How does a small helical protein grip a surface where exposed hydrocarbon sits right beside charges of both signs? Covering nonpolar side chains releases water, but any charged group covered along with them needs a new partner. That was the problem posed by this site on a Spirochaetaceae protein of the phosphotransferase system HPr family.

The target's sequence was: MITRELTVTNPKGIHVRPSGLLYKAALKHQSRIVLSKNGQQADCREIVMILALGAQQGDIITLQVEGPDEVEAAAEIEEIFSLNFMDTD

The starting binder, a minibinder of 89 residues, was: SSEIRERIRRLGRAIRERIAQQDEEMAEEFMEEIEELVEEEDEEEIERLIRNLVRIIIKFLRKVLGEEEVDEEMEQRIGRALARFFRNQ

Structure prediction before any mutation:
Amino acid sequence: MITRELTVTNPKGIHVRPSGLLYKAALKHQSRIVLSKNGQQADCREIVMILALGAQQGDIITLQVEGPDEVEAAAEIEEIFSLNFMDTD
Amino acid sequence: SSEIRERIRRLGRAIRERIAQQDEEMAEEFMEEIEELVEEEDEEEIERLIRNLVRIIIKFLRKVLGEEEVDEEMEQRIGRALARFFRNQ
Repeated sequence: MITRELTVTNPKGIHVRPSGLLYKAALKHQSRIVLSKNGQQADCREIVMILALGAQQGDIITLQVEGPDEVEAAAEIEEIFSLNFMDTD
Repeated sequence: SSEIRERIRRLGRAIRERIAQQDEEMAEEFMEEIEELVEEEDEEEIERLIRNLVRIIIKFLRKVLGEEEVDEEMEQRIGRALARFFRNQ
């Protein structure tokens, strides 16, 4: 299992388009990818749970990844965060 | 009953906030449909409520993400996630 803390830095937070990006990344991997905020968890294969997470700019999100490709999966999620979800707003 | 209605409202408000980051008018339309669903007089079947909630969520995800981005797999995953969320276990 890989555990990381990631910061949401894009101004609009994890809104609908970033949620779709995380969802698609999760579907590419065999590992379970979970984001957590203040005890609320979102399995990234369930886009509605990502939306319900309510992640905003400045929030610290716990990433947990467990599975056969957990290193690659964690790296992809970390890259998505570092690129601000490709959000140009 | 009233507990399930309130849980649907809470989830709806969370998703509404994510939609509002892109389109406030669309967020209002989404929440109106959520309120209409929870105010239906004949809401005795939880599975029917969940199915209608999935339909609303999918409708607005298609508007925001685009028709091609919302496929059958996403719809099925949303349905399963909501069924787990609302079941009394």

The structures and binding effects that follow may be plausible, but all were computed and none was measured.

At the outset, the binder's first helix lay against target Lys12, His15 and Leu51. Its third helix met target Val16, Arg17 and Val48, and binder Glu69, in the following loop, paired with target Lys24. Its fourth helix ran past target Tyr23, Arg45, Glu46 and Ile47. Each mutant was made from the best binder so far, the current lead, and compared with it.

The first mutant, Glu73Tyr/Ala81Asn, ranked worse than the starting design. The tyrosine, like the glutamate before it, only grazed the target near Tyr23 and Leu27. The asparagine stayed against target Glu46 and reached Met49, but elsewhere the binder lost packing on target Gly54 and Arg17. Neither mutation could be blamed alone, and both were dropped.

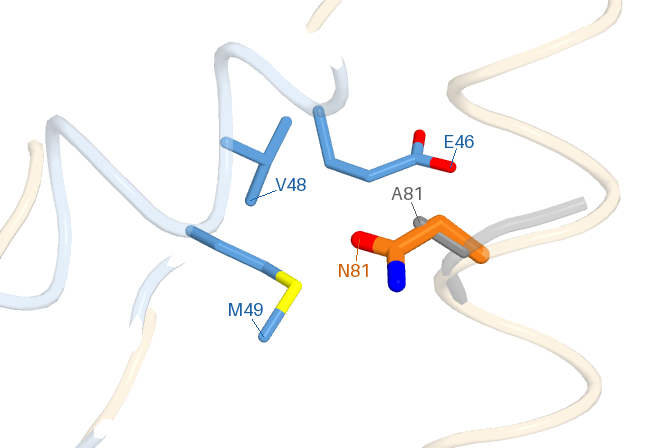
Ala81Asn beside target Glu46, Val48 and Met49, with the old side chain gray, the new one orange and target residues blue, as in every close-up. The close-ups each come from a single predicted structure, whose polar contacts are dashed; some don't hold up in repeat predictions, and the text doesn't count them.

Met74Ile was predicted to diminish binding sharply. The methionine had rested on target Tyr23 and Ile47, with a backbone hydrogen bond to Tyr23, whereas the mutant could not be placed reliably on the target. Isoleucine is also nonpolar, so the likely trouble was its shape, shorter and branched next to the backbone.

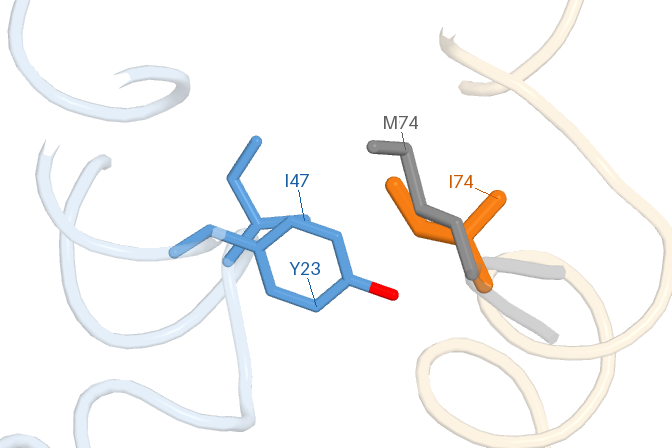
Met74Ile with target Tyr23 and Ile47.

Arg18Gln/Ile19Phe/Leu61Lys/Arg84Met was much less likely to bind, by the model, and its position on the target was uncertain. It removed Arg18's hydrogen bond to the backbone of target Ala55 and Arg84's salt bridge to target Glu46. It also put a charge where Leu61 had skirted target Val16, Ile47 and Leu51. Burying that lysine may have been costly, but the four mutations could not be separated.

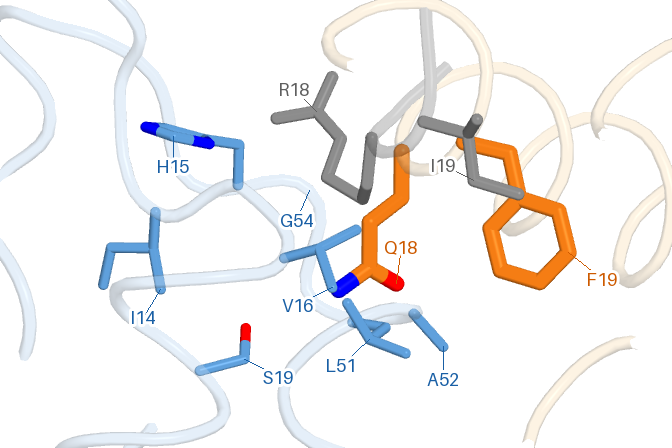
Arg18Gln/Ile19Phe, laid onto the earlier design's pose, near target His15, Val16 and Leu51.

With Ile78Met, predicted binding was stronger, and this mutant became the current lead. The isoleucine had leaned on target Ile47, while the methionine lay on Val48. Further along the fourth helix, binder Leu82 now met target Val48 and binder Phe85 met target Met49, although binder Arg77 left target Tyr23. An unbranched, flexible side chain probably let the helix settle against this nonpolar patch.

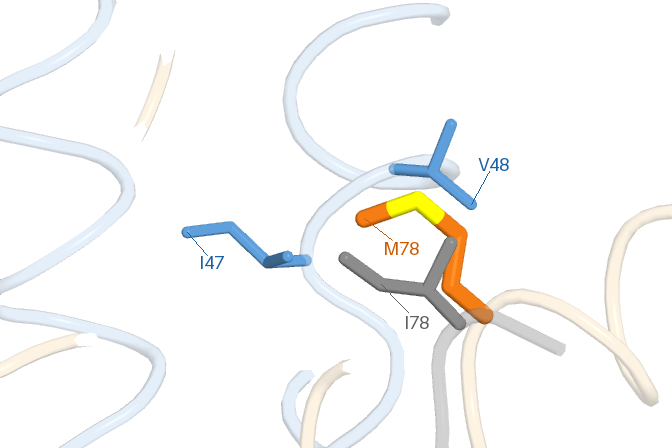
Ile78Met with target Ile47 and Val48.

Met78Gln left predicted binding about the same. The glutamine kept the contact with target Val48, added Glu46 and Ile47, and hydrogen-bonded to the backbone of target Arg45, Ile47 and Val48. Those bonds perhaps just repaid the cost of taking an amide out of water. Two unbranched side chains of different polarity thus served comparably here, and methionine stayed.

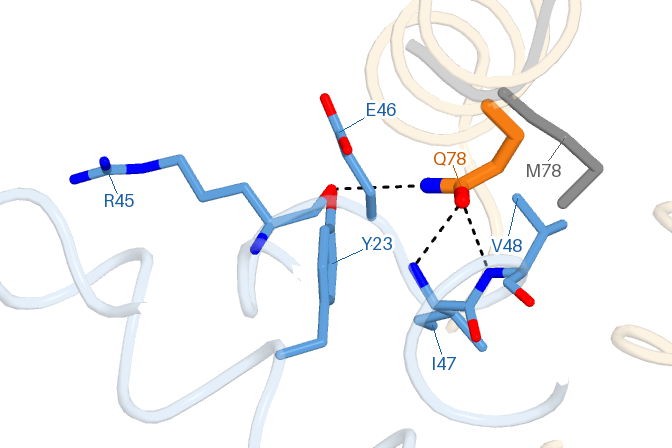
Met78Gln with target Arg45, Glu46, Ile47 and Val48.

Glu69Ala/Met74Glu/Arg77Asn/Ala81Glu ranked far worse, with no dependable model of the complex. Glu69 could no longer pair with target Lys24, and acids replaced both the methionine on target Tyr23 and Ile47 and the alanine against target Glu46. Any of these could have outweighed the relief of removing Arg77 from beside the similarly charged target Arg45.

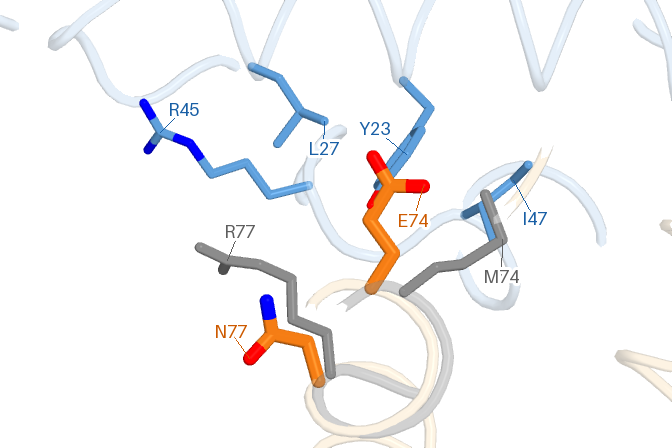
Met74Glu/Arg77Asn, laid onto the earlier design's pose, with target Tyr23, Leu27, Arg45 and Ile47.

For Ile57Leu/Leu65Ala, predicted binding was much weaker, and again no trustworthy arrangement emerged. In the current lead, Ile57 only brushed target Val48, whereas Leu65 sat against target Val16 and Arg17. Trimming that leucine to a methyl group was the likelier cause, though it was not tested alone.

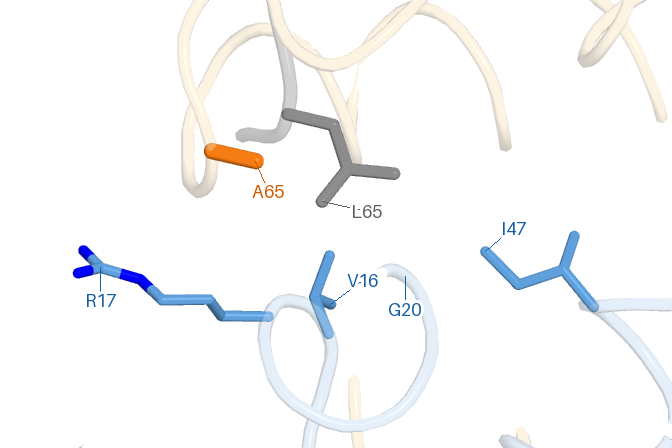
Leu65Ala with target Val16, Arg17, Gly20 and Ile47.

Ala14Ser ranked about level with the current lead and was not kept. Both side chains made only glancing contact with target Leu51 and Ala52, so the added hydroxyl apparently had little to gain or disturb.

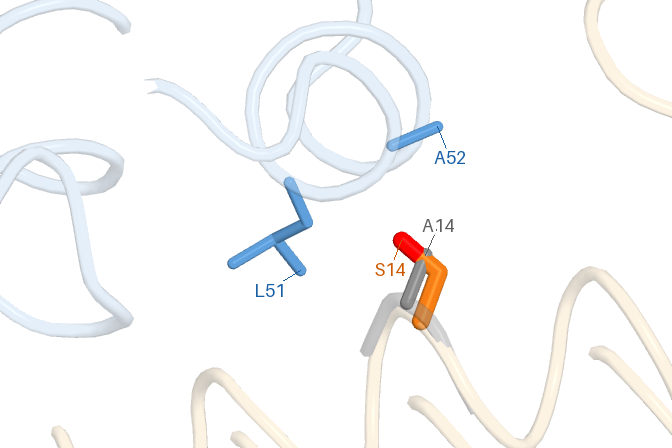
Ala14Ser with target Leu51 and Ala52.

Ile57Phe/Glu73Ser/Met74Phe/Phe85Tyr was predicted to diminish binding greatly, and the binder could not be positioned with confidence. Positions 57 and 73 had been marginal, but Met74 had fitted against target Tyr23 and Ile47, and Phe85 against target Met49. A rigid ring at 74 may have suited that spot no better than isoleucine had, although the other mutations clouded the inference.

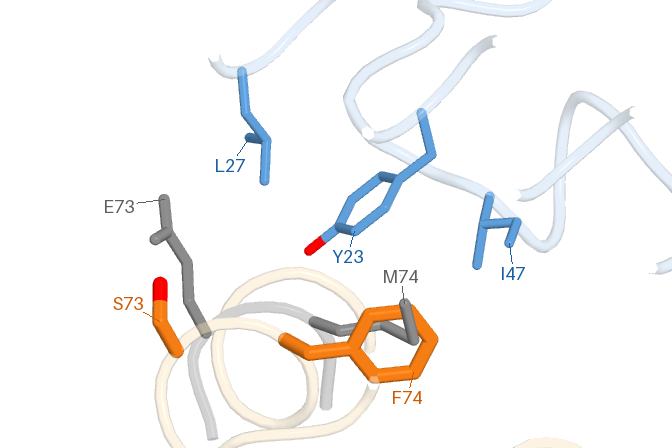
Met74Phe/Glu73Ser with target Tyr23, Leu27 and Ile47.

Gln22Met/Leu65Met/Glu69Trp/Ala81Asp was far less likely to bind, by the model. Met22 lost the glutamine's hydrogen bond to target His15, and Met65 held target Val16 but let go of Arg17. Trp69 spread over target Gly20, Leu21 and Lys24 at the price of the salt bridge, while Asp81 brought a negative charge up to target Glu46. The extra nonpolar contact seemingly could not make up for the poorer polar pairing.

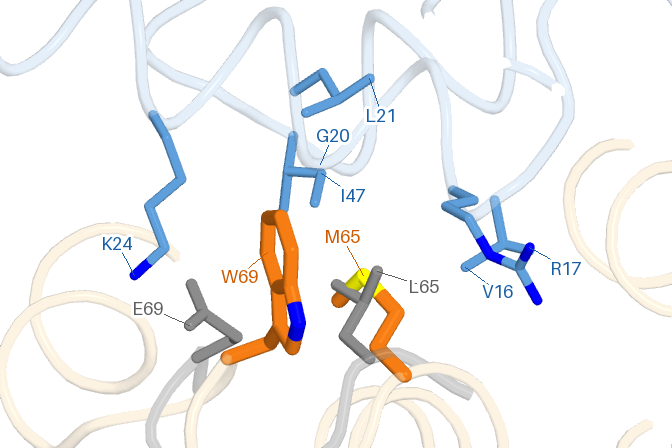
Leu65Met/Glu69Trp with target Val16, Arg17, Gly20, Leu21 and Lys24.

Arg18Gln/Gln22Asp was predicted to boost binding and took over as the current lead. Gln18 stayed against target His15 and Leu51, trading the arginine's hydrogen bond to the backbone of target Ala55 for one to that of Ile14. Asp22 kept the hydrogen bond to target His15 and added another to the backbone of Val16, plus a salt bridge with Arg17. A carboxylate suits the start of a target helix, where backbone NH groups lack partners. That offered an attractive explanation, but the credit belonged to the pair.

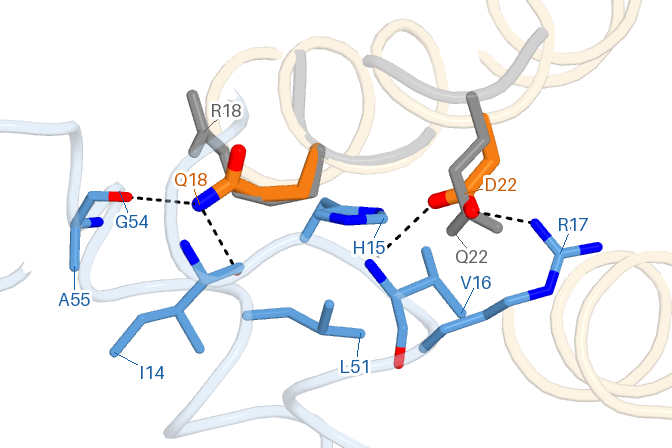
Arg18Gln/Gln22Asp with target Ile14, His15, Val16, Arg17 and Leu51.

Gln18Asn/Phe85Leu ranked worse. The shorter amide hydrogen-bonded to the backbone of target Leu51 instead of Ile14, and the leucine hardly reached target Met49. Binder Ile15 also slipped off target Leu51, and binder Asp22 lost its bond to target Val16. Shortening the two side chains appeared to loosen the fit in both helices.

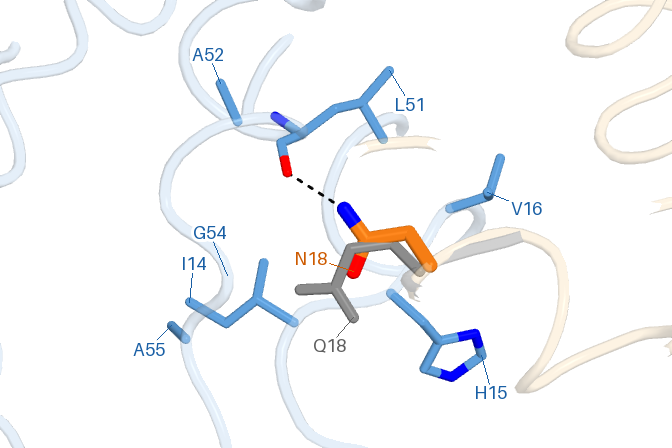
Gln18Asn with target Ile14, His15, Leu51 and neighboring residues.

Gln21Lys/Arg62Lys/Val64Ile/Arg77Leu gave stronger predicted binding, and all four mutations were carried forward. Lys21 still lay against target Lys12 and His15, and now formed hydrogen bonds with Lys12 involving the backbone of each. Position 62 made no lasting contact, and Ile64 kept the valine's contacts with target Val16 and Arg17. Leu77 rested on target Arg45 without the arginine's like charge, and binder Asp71 gained a hydrogen bond to target Tyr23. Less repulsion and added hydrogen bonding may both have helped.

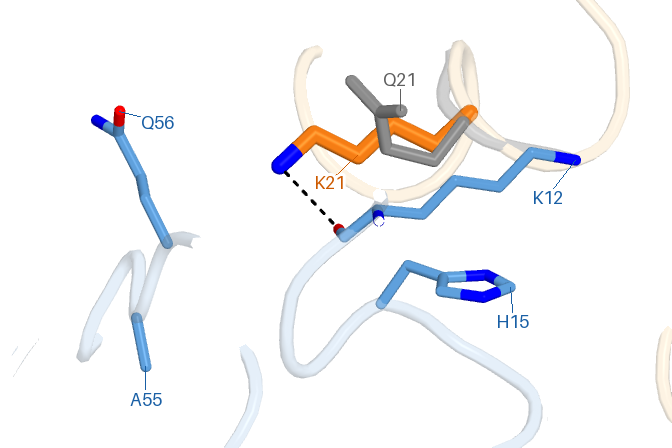
Gln21Lys with target Lys12, His15, Ala55 and Gln56.

Asp22Asn/Ile57Arg ranked far worse, and the binder sat differently on the target. Asn22 retained none of the aspartate's contacts with target His15, Val16 and Arg17. Arg57, replacing an isoleucine at the fringe of target Val48, formed a salt bridge with Glu46. Either the lost charge or the new one could have driven the shift.

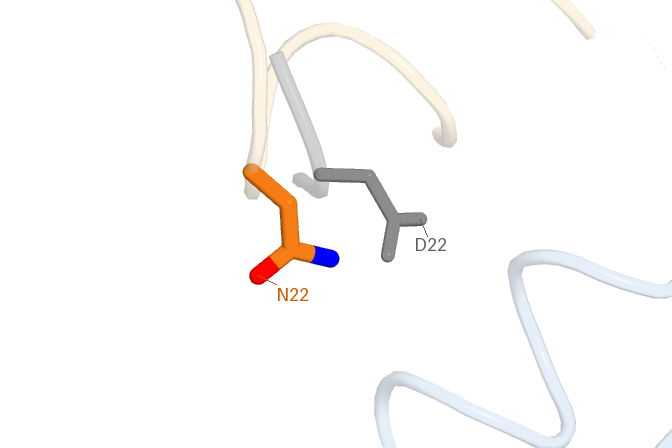
Asp22Asn, with the old binder laid onto the new pose and no target residue close enough to be drawn.

With Met74Gln, predicted binding was far weaker. The glutamine still touched target Tyr23 and Ile47, and hydrogen-bonded to Tyr23 and the backbone of Arg45. However, binder Leu61 lost target Ile47, and binder Asp71 lost its bond to target Tyr23. The same swap had been neutral at 78, but position 74 seemed to need methionine's nonpolar character as well as its shape.

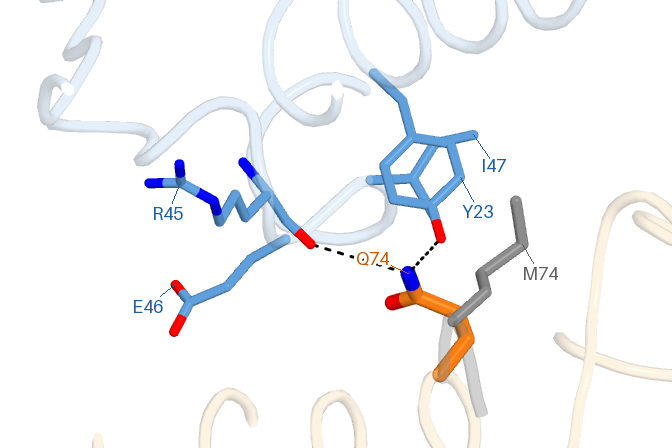
Met74Gln with target Tyr23, Arg45, Glu46 and Ile47.

Arg84Lys made no appreciable difference to predicted binding. Lysine preserved the salt bridge with target Glu46, suggesting that either positive group would do. Arginine was retained.

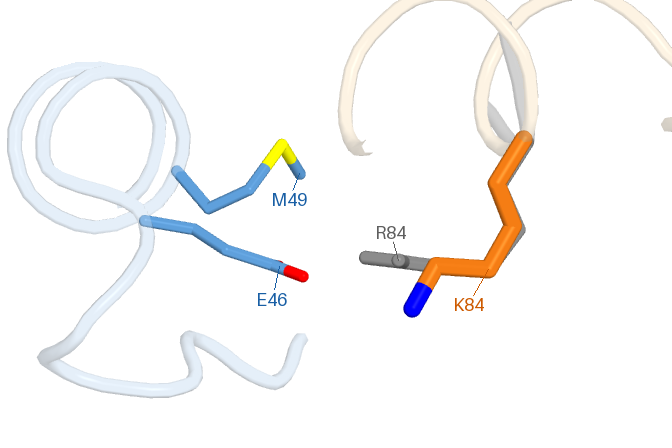
Arg84Lys with target Glu46 and Met49.

Ala14Val/Lys21Leu/Ile57Leu/Leu77Met was less likely to bind, by the model. Val14 gained contact with target Ala52, and positions 57 and 77 touched the same residues as before. Leu21 could not offer the lysine's side-chain hydrogen bond to the backbone of target Lys12, and binder Gln18 moved from target His15 toward Ile14 and Gly54. With gains and losses mixed, the contacts gave no clear explanation.

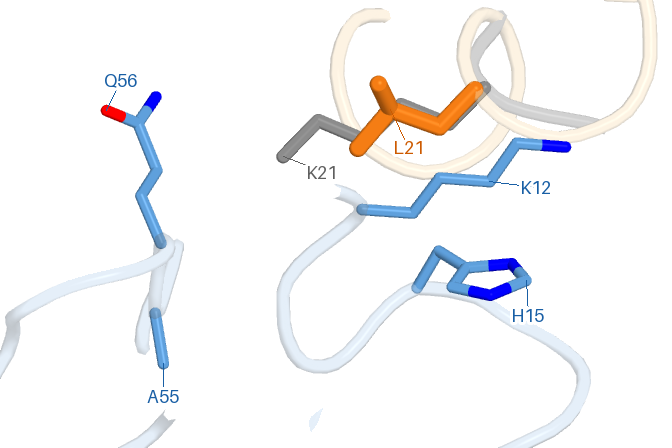
Lys21Leu with target Lys12, His15, Ala55 and Gln56.

Asp22Trp was predicted to diminish binding severely. The indole lay against target Arg17, but the salt bridge and the hydrogen bonds to target His15 and Val16 disappeared, as did binder Asp71's bond to target Tyr23. This single mutation suggested that a compact polar partner mattered more here than bulk.

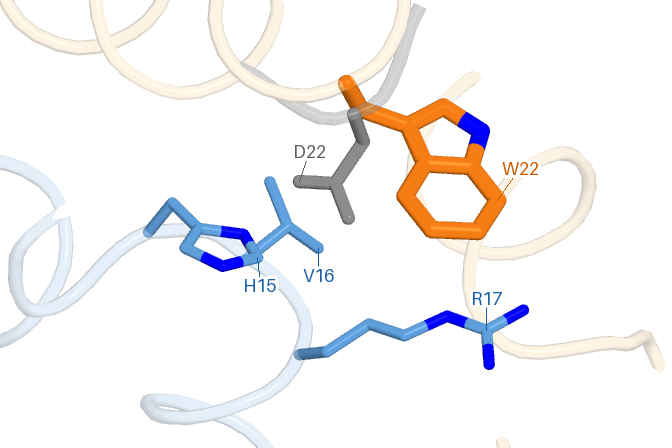
Asp22Trp with target His15, Val16 and Arg17.

The best design overall therefore carried Arg18Gln/Gln21Lys/Gln22Asp/Arg62Lys/Val64Ile/Arg77Leu/Ile78Met. It ranked far better than the start, and its interface was predicted with confidence.

Its sequence was: SSEIRERIRRLGRAIREQIAKDDEEMAEEFMEEIEELVEEEDEEEIERLIRNLVRIIIKFLKKILGEEEVDEEMEQLMGRALARFFRNQ

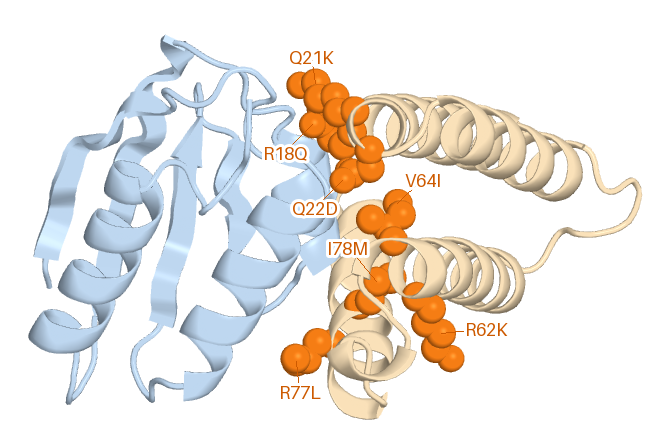
The whole final complex, with the target pale blue, the binder pale orange and side chains that differ from the start as orange spheres.

So what did this target want from a binder? The predictions favored a nonpolar center, with binder Met74 on target Tyr23 and Ile47, and an unbranched methionine or glutamine at 78 on target Val48. Around these, the best design placed Ile15 on target Leu51, Leu61 on Ile47, Ile64 and Leu65 on Val16 and Arg17, Leu82 on Val48 and Phe85 on Met49, though none of these was tested singly.

At the edges, the predictions favored matched polar groups: aspartate at binder position 22 for target His15, Val16 and Arg17, and arginine or lysine at 84 for target Glu46. Mutants with several mutations gave more tentative support to glutamine at 18, lysine at 21, glutamate at 69 opposite target Lys24, and an uncharged residue at 77 beside target Arg45.

The clearest things to avoid were a branched or polar replacement for Met74 and a bulky ring at 22. Shrinking Leu65, or putting an acid at 81 next to target Glu46, also accompanied large predicted losses. Extra contacts alone were a poor guide, and the model generally preferred side chains whose shape and charge matched the patch they covered.